Researcher: A tryptophan, flanked by a lysine and a methionine, marks this site on the YEATS domain of human YEATS domain-containing protein 2.

The target is: ETSRLFVKKTIVVGNVSKYIPPDKREENDQSTHKWMVYVRGSRREPSINHFVKKVWFFLHPSYKPNDLVEVREPPFHLTRRGWGEFPVRVQVHFKDSQNKRIDIIHNLKLDRTYTGLQTLGAETVVDVELHRHSLGEDCIYPQSSE

The starting antibody Fv is: VH: QVQLQESGPGLVKPSETLSLTCTVSGFSTDDISDHWVRQAPGKGLEWLGVILDLGITFYNTPFTSRLTISVDTSKNQFSLKLSSVTAADTAVYYCARSYYSPIDHWGQGTLVTVSS VL: EIVLTQSPDFQSVTPKEKVTITCRASQSVSEFLHWYQQKPDQSPKLLIKHAKELQSGIPSRFSGSGSGTDFTLTINSLEAEDAATYYCQQTFSIPKTFGQGTKLEIK

Predicted complex (target, then binder):
């Protein structure tokens, strides 16, 4: 059966951010916020490290020449300073080449409380189907997750 | 040039909370991760957990119910709280830092003894 | 959880000899295996990262090899200052586990 050849995995791309008050900004830095984009699994299966090889983060052109960032080691996250909201294209590459890479478009959401405290931005949830043989027995989560 | 220094009480009573602070000097503002690692007397290294730059944490499985790692950016500090301690929590506690790599900066370590 | 098993647990060695320490992972950690040196009463010090990359400031007599599950740290001409305990660590998955350690003593 087709469903027994594949395992469904959940990937969450999310972000947090905080406001940088003007008196704490670096000279010549127009950024108003510090934000982090993270890539993880579901709450029941938070680790993606057994099947993700690397993540590419494609940023707004205003970050050139550093608008593509490769992260090859978990945890898969990226922290930057900025002043605007934009779609971050998060490209997930899998360890087994039979699992085609995917793009996840995450709309960065910046803090609007302006307190300087960190706030949750947004989360983008995607389900992917991966070849069961590509995960090995140890990577397939049992129902009791113990 | 990054330097880390642990501080906190060296003696904690059983069932109480172990609380340590790491002060960082010479810091960078890049994508950093701050870790706690411990070493029981005569034993090996045990990774406890990590806090990312914006406060996201990951904890070693046995500690998920007892461990809290937090950051105070105004003081360039991050902290460990381990609740309900027993003699098995007696160890040298290290704070440490990494940047997209394995840990490459360590504090000097502080011995915490759990004893009544 | 990925278990790292080092061999040997202990080795008494003569200066200028070649020393080999192994680390075996219970499942593949790809290249995300690192080596640390810890001298008595000191903090650990990173020697080798990503299995084979020598950390800045570490003498070239240290080298690392392997990938997947089997890894080796080599000291090609042991010096007296190399007496220490050596740990491998994987960062492939959380928790980021260490091996049990290999203690080297100088005869």
């Amino acid at each position: 059966e087709t469903s027994r050849l594949f395992v469904k995995k959940t990937i969450v791309v999310g972000n947090v951010s905080k406001y940088i008050p003007p008196d704490k900004r670096e000279e010549n830095d127009q950024s108003t916020h510090k934000w982090m984009v993270y890539v993880r699994g579901s709450r029941r299966e938070p680790s993606i490290n057994h099947f993700v090889k690397k993540v590419w983060f494609f940023l707004h052109p205003s970050y050139k020449p550093n608008d593509l960032v490769e992260v090859r080691e978990p945890p898969f996250h990226l922290t930057r300073r900025g002043w605007g909201e934009f779609p971050v294209r998060v490209q997930v590459h899998f360890k087994d080449s039979q699992n085609k890479r995917i793009d996840i478009i995450h709309n960065l959401k910046l803090d609007r409380t302006y307190t300087g405290l960190q706030t949750l931005g947004a989360e983008t949830v995607v389900d992917v189907e991966l070849h069961r043989h590509s995960l090995g027995e140890d990577c397939i989560y049992p129902q009791s997750s113990e | 040039q990054v330097q880390l220094q642990e501080s906190g009480p060296g003696l904690v009573k059983p069932s109480e909370t172990l609380s340590l602070t790491c002060t960082v000097s010479g810091f960078s503002t890049d994508d950093i991760s701050d870790h706690w690692v411990r070493q029981a007397p005569g034993k090996g290294l045990e990774w406890l957990g990590v806090i990312l730059d914006l406060g996201i944490t990951f904890y070693n499985t046995p500690f998920t119910s007892r461990l809290t790692i937090s950051v105070d950016t105004s003081k360039n500090q991050f902290s460990l709280k381990l609740s309900s301690v027993t003699a098995a929590d007696t160890a040298v506690y290290y704070c440490a830092r990494s940047y997209y790599s394995p840990i490459d900066h360590w504090g000097q370590g502080t011995l915490v003894t759990v004893s009544s | 959880e990925i278990v790292l098993t080092q061999s040997p647990d202990f080795q008494s060695v003569t200066p200028k000899e070649k020393v080999t320490i192994t680390c075996r992972a219970s499942q593949s950690v790809s290249e995300f295996l690192h080596w640390y040196q810890q001298k008595p009463d000191q903090s650990p010090k990173l020697l080798i990262k990503h299995a084979k990359e020598l950390q800045s400031g570490i003498p070239s007599r240290f080298s690392g090899s392997g990938s997947g599950t089997d890894f080796t740290l080599t000291i090609n001409s042991l010096e007296a200052e190399d007496a220490a305990t050596y740990y491998c660590q994987q960062t492939f998955s959380i928790p980021k586990t260490f091996g049990q350690g290999t203690k080297l003593e100088i005869k």

How do they meet?

Modeller: All structures and binding effects here are computed, not measured. Numbering is sequential along each chain; binder residues carry VH or VL, and the rest are the target's. VH Leu54 nestles against Val16, Lys18, Trp35 and Met36. VH Asp31 and VH Asp53 form salt bridges with Arg80 and Lys34, respectively. VH Tyr100 hydrogen-bonds to the His77 backbone, and VL Phe92 rests on Asn49, His50 and Lys95.

Researcher: Is VH Asp53Glu + VL Ser30Asp + VL Ile94Leu predicted to be the better binder?

Modeller: Yes, predicted better, so it becomes the incumbent, the design that later edits build on. The longer VH Glu53 keeps the Lys34 bridge, VL Leu94 trades a graze of Asn49 for packing against Pro74, and VL Asp30 finds no lasting partner. VL Glu31 also gains a bridge to Arg72. No single edit can take the credit.

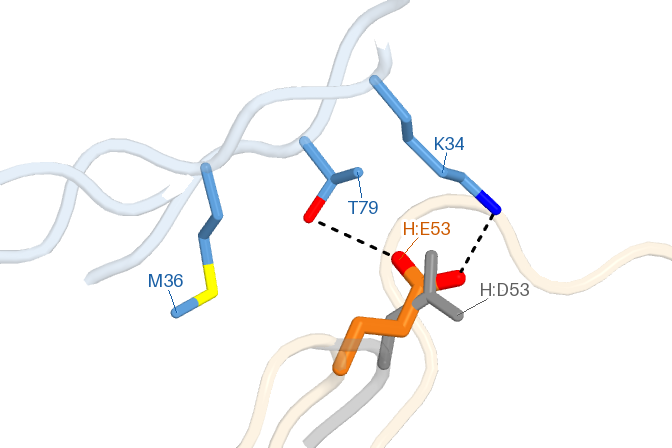
VH Asp53Glu beside target Lys34, Met36 and Thr79, with the old side chain gray, the new orange and the target's residues blue. Dashes in these pictures mark polar contacts in a single prediction; some don't hold up in repeat predictions, and the text doesn't count them.

Researcher: With VH Thr29Val + VH Glu53Pro + VL Ser93Glu, would the complex be more or less stable?

Modeller: About equally stable in the prediction, so the incumbent stays. VL Glu93 turns faint contacts into hydrogen bonds with Asn49 and His50. VH Pro53 gives up the Lys34 bridge to lie against Thr79, while VH Asp31 leaves Thr79 for Lys34. VH position 29 stays unengaged. Gains and losses may cancel.

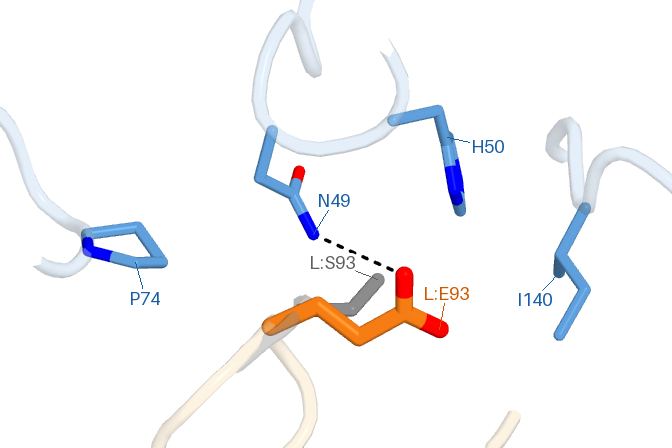
VL Ser93Glu with target Asn49, His50 and Pro74.

Researcher: Tell me if VH Glu53Pro alone compromises binding.

Modeller: No, predicted binding is intact, and the incumbent stands. Packing against Thr79 again replaces the Lys34 bridge, apparently an even exchange in this setting.

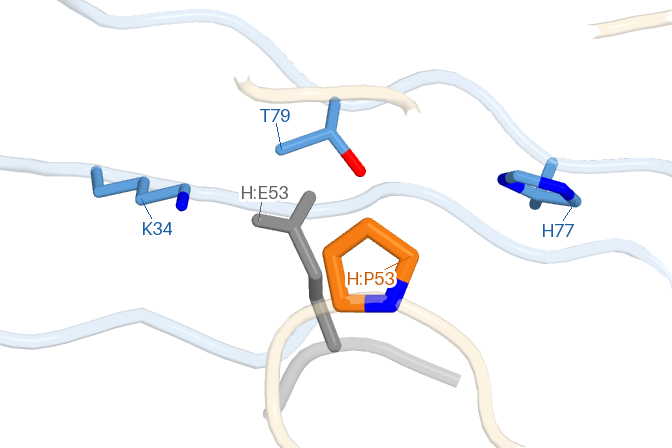
VH Glu53Pro with target Lys34, His77 and Thr79.

Researcher: Should VH Ser33Tyr + VH Leu52Tyr go into affinity maturation?

Modeller: Yes; predicted binding improves greatly, and both are kept. VH Ser33 only brushes His77, whereas its replacement reaches Pro75. VH Tyr52 leans on His77, where the leucine spans Met36, Pro75 and His77. Aromatic faces plausibly suit the proline and histidine rings, but the pose also shifts, and the edits' shares are unknown.

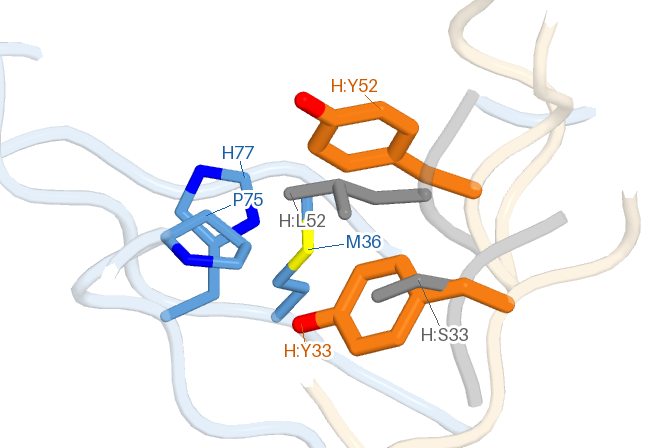
VH Leu52Tyr + VH Ser33Tyr with target Met36, Pro75 and His77.

Researcher: What is the expected affinity change for VH Phe58Tyr?

Modeller: None to speak of, so it is dropped. The phenylalanine has no lasting contact in the shifted pose. Tyrosine reaches Ser144, but VH Leu54 loses Val16.

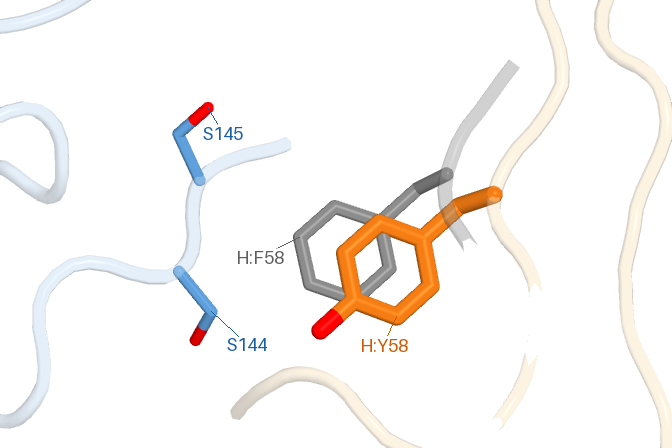
VH Phe58Tyr with target Ser144 and Ser145.

Researcher: Rank VH Phe58Ser against the incumbent: which binds more strongly?

Modeller: Neither; they are predicted equivalent, and the incumbent remains. Neither side chain holds the target, so the ring seems dispensable.

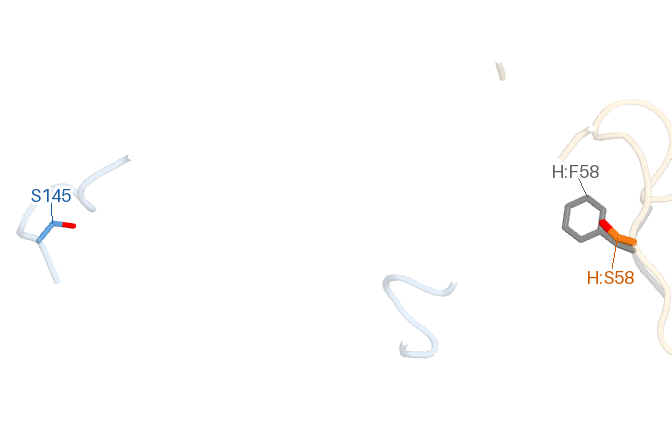
VH Phe58Ser with target Ser145.

Researcher: Is VL Lys52Thr + VL Ser93Glu predicted to bind better?

Modeller: No, predicted far worse, and discarded. Neither original residue engages the target, and afterwards only VL Glu93 skims Asn49 and His50. Elsewhere, VH Tyr52 leaves His77 for Thr79, and VH Tyr100 loses its Glu73 packing. The edited residues' own contacts don't explain the drop.

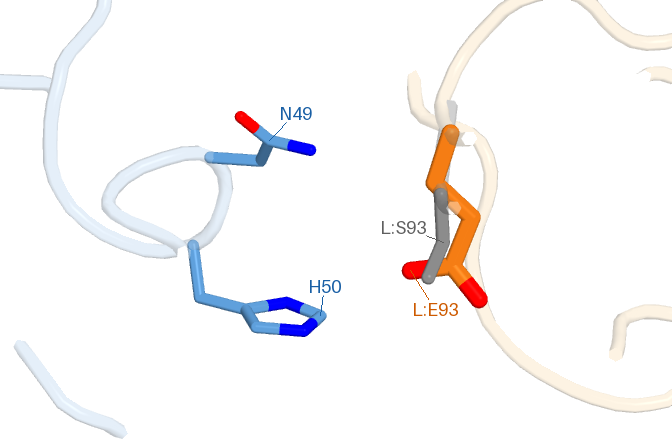
VL Ser93Glu with target Asn49 and His50.

Researcher: If VH Glu53Pro went into the present incumbent, would the complex be more or less stable?

Modeller: Less stable, as modelled, so glutamate stays. Proline keeps Thr79 but forfeits Lys34, while VH Leu54 loses Met36. Glutamate now already lies against Thr79, which may be why the exchange is no longer even.

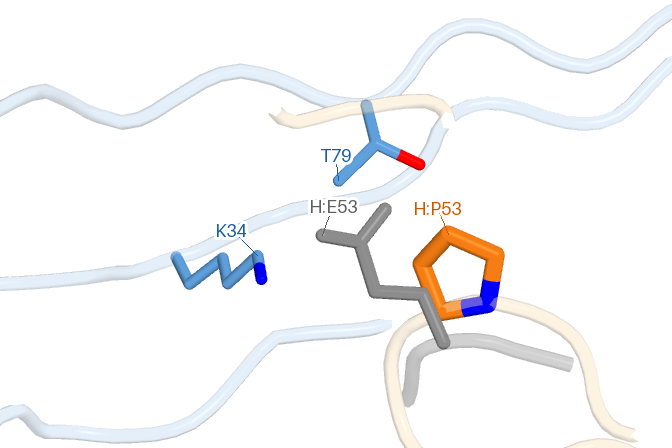
VH Glu53Pro with target Lys34 and Thr79.

Researcher: Tell me if VH Phe58Glu + VH Pro102Val compromises binding.

Modeller: It doesn't; predicted binding strengthens slightly, making this the incumbent. VH position 58 remains free of the target, and VH Val102 grazes Glu73 as the proline does. The contacts leave the gain unexplained.

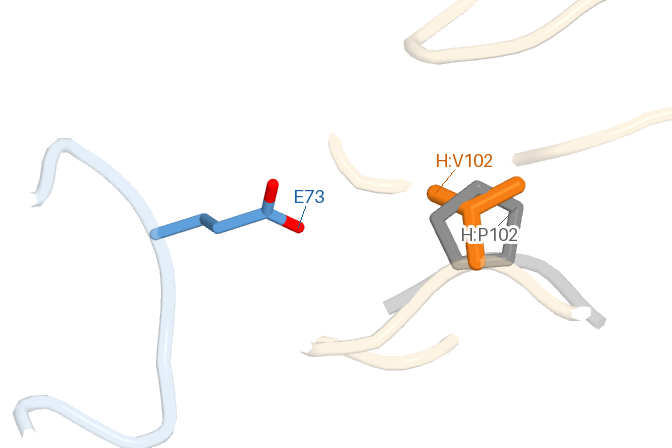
VH Pro102Val with target Glu73.

Researcher: Should VH Tyr33Asp + VH Glu53Ala + VH Ile56Phe go forward?

Modeller: No; this step is predicted to undermine binding badly. VH Asp33 loses the tyrosine's Pro75 packing and His77 hydrogen bond, and VH Ala53 cannot bridge to Lys34. VH Phe56 replaces faint contacts with packing against Met36 and Arg40, apparently too little compensation.

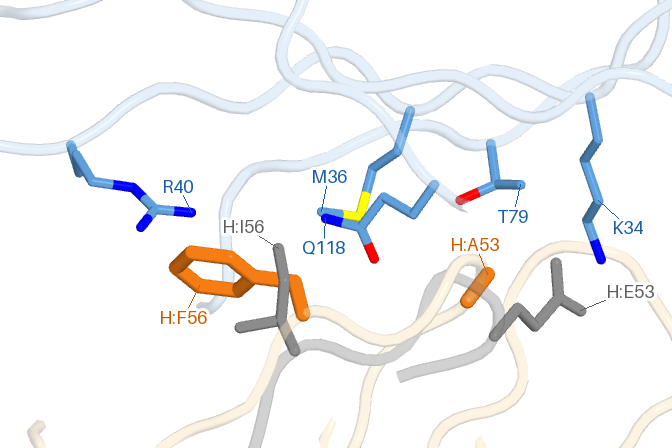
VH Glu53Ala + VH Ile56Phe with target Lys34, Met36, Arg40, Thr79 and Gln118.

Researcher: What affinity change is expected for VH Glu53Asp + VH Glu58Tyr?

Modeller: Essentially none, so neither is adopted. The shorter acid still pairs with Lys34, suggesting either length serves, and VH position 58 still lacks a partner.

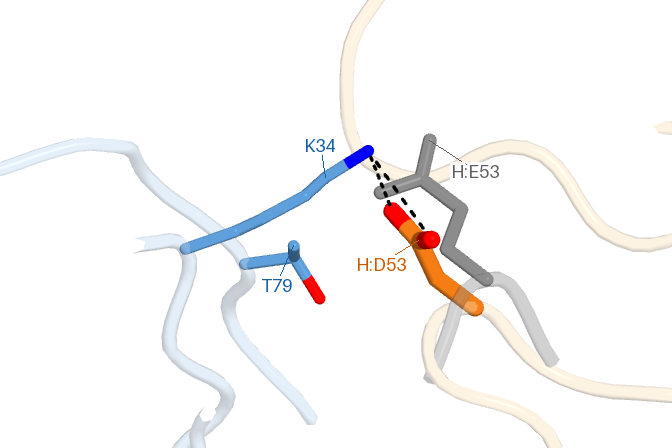
VH Glu53Asp with target Lys34 and Thr79.

Researcher: Which binds more strongly, VH Asp31His + VH Tyr100Gln or the incumbent?

Modeller: The incumbent, by a wide predicted margin. VH His31 bonds to the His77 backbone but surrenders the Arg80 bridge and Thr79 backbone bond. VH Gln100 keeps Glu73 while losing Val71 and His77. The pose moves and the Lys34 bridge breaks; neither edit can be blamed alone.

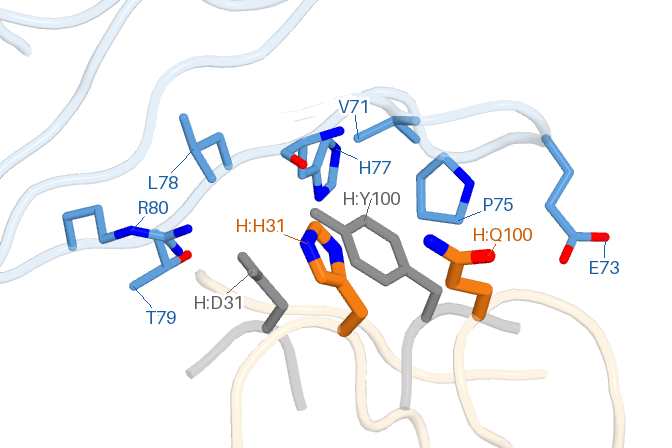
VH Tyr100Gln + VH Asp31His with target Val71, Glu73, His77, Thr79 and Arg80.

Researcher: Is VL Thr91Tyr + VL Phe92Tyr predicted to be the better binder?

Modeller: No, predicted worse, and set aside. VL Tyr91 newly presses against Glu73, and VL Tyr92 adds a bond to the target's His50 backbone. However, VL His50 loses its hydrogen bond to Glu73. Perhaps crowding that acid while removing a polar partner is costly.

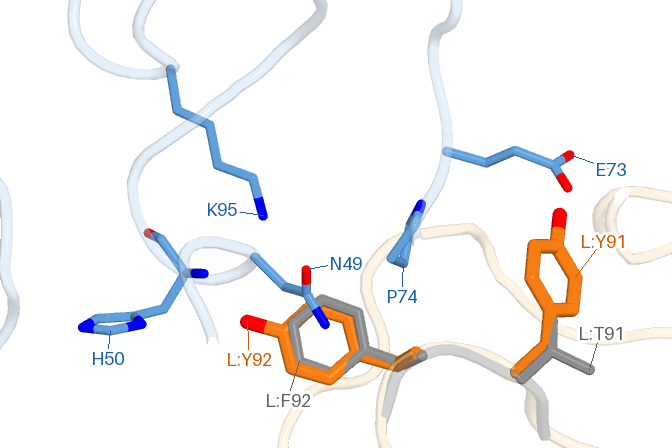
VL Phe92Tyr + VL Thr91Tyr with target Asn49, His50 and Glu73.

Researcher: Would VH Ile56Glu + VH Ser101Leu make the complex more or less stable?

Modeller: Computed stability is about equal, so the incumbent holds. VH Glu56 replaces glancing contacts with an Arg40 salt bridge, while VH Leu101 swaps a Glu73 hydrogen bond for packing against Pro75. These may offset each other.

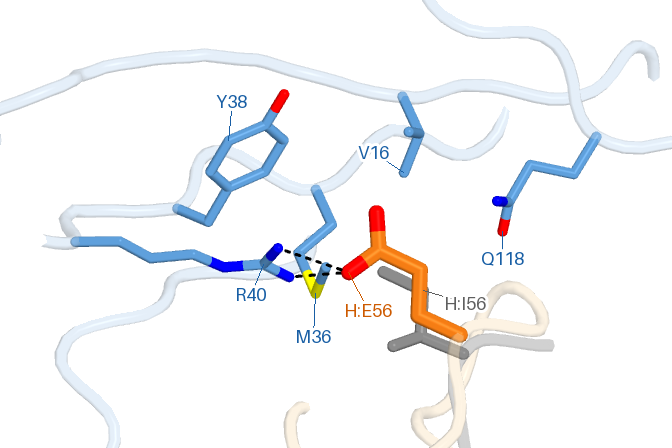
VH Ile56Glu with target Met36, Arg40 and Gln118.

Researcher: Tell me if VH Leu54Phe + VH Tyr100Leu compromises binding.

Modeller: No, predicted binding is comparable, and the incumbent stays. VH Phe54 covers the leucine's patch and adds Val16 and Gln118, whereas VH Leu100 loses Val71 and the His77 bond. One edit may mask the other.

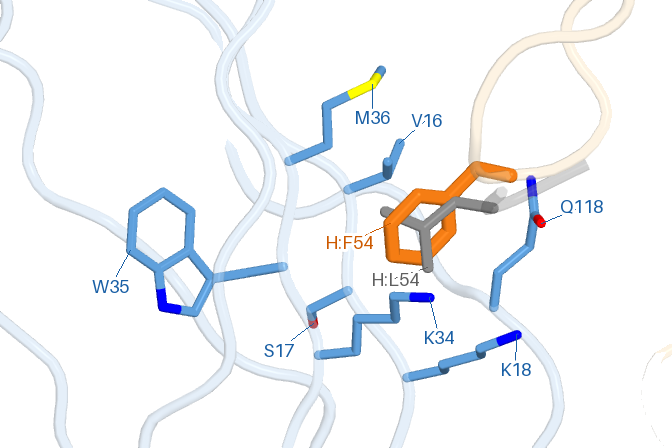
VH Leu54Phe with target Val16, Lys18, Trp35, Met36 and Gln118.

Researcher: Should VL Ser93Glu alone go into affinity maturation?

Modeller: Yes; predicted binding rises slightly, and it is kept. Serine has no lasting contact and glutamate only brushes Asn49, while VH Ser101 gains a bond to the Pro74 backbone, so the benefit may be indirect. The earlier drop alongside VL Lys52Thr may reflect that edit or the different background.

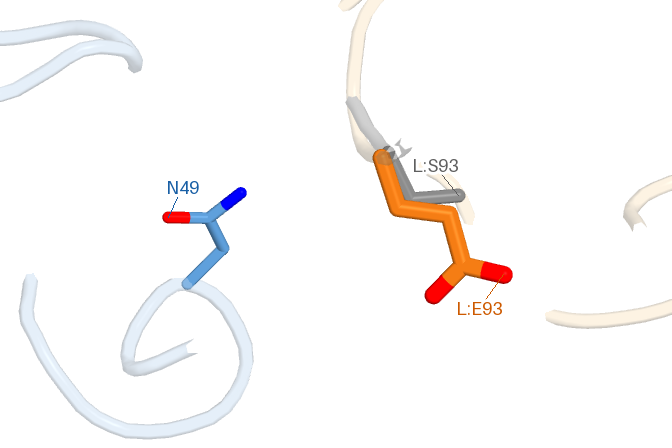
VL Ser93Glu with target Asn49.

Researcher: Which design is best overall?

Modeller: This incumbent, predicted to bind far better than the start, with a confidently modelled interface. It carries VH Ser33Tyr + VH Leu52Tyr + VH Asp53Glu + VH Phe58Glu + VH Pro102Val + VL Ser30Asp + VL Ser93Glu + VL Ile94Leu.

Its sequence is: VH: QVQLQESGPGLVKPSETLSLTCTVSGFSTDDIYDHWVRQAPGKGLEWLGVIYELGITEYNTPFTSRLTISVDTSKNQFSLKLSSVTAADTAVYYCARSYYSVIDHWGQGTLVTVSS VL: EIVLTQSPDFQSVTPKEKVTITCRASQSVDEFLHWYQQKPDQSPKLLIKHAKELQSGIPSRFSGSGSGTDFTLTINSLEAEDAATYYCQQTFELPKTFGQGTKLEIK

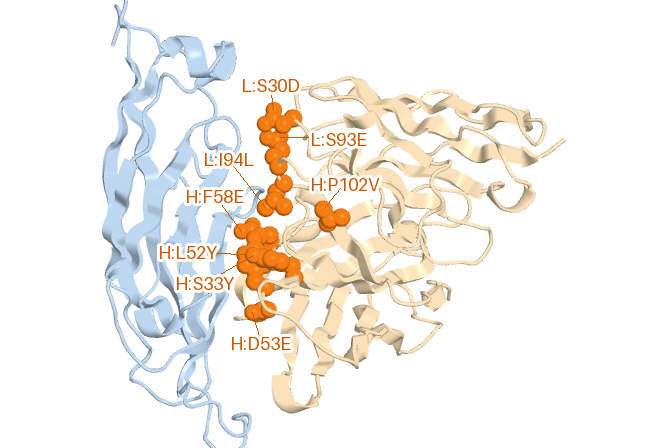
The final complex, target pale blue and binder pale orange, with side chains that differ from the start as orange spheres.

Researcher: What does this target want from a binder?

Modeller: The predictions favor tyrosines at VH 33 and 52 over Pro75, His77 and Met36, together the largest gain. They favor acids at VH 31 and 53 facing Arg80 and Lys34, and a large hydrophobic residue at VH 54 beside Trp35. VH Tyr100 against Val71 and His77, VL Phe92 against Asn49 and His50, and VL Asp30 paired with Lys95 extend the modelled interface. VH 58 tolerates varied chemistry.

They disfavor proline at VH 53 once the tyrosines are present. On the evidence of combined edits, they also disfavor stripping rings and acids from the central VH contacts, or adding VL bulk against Glu73.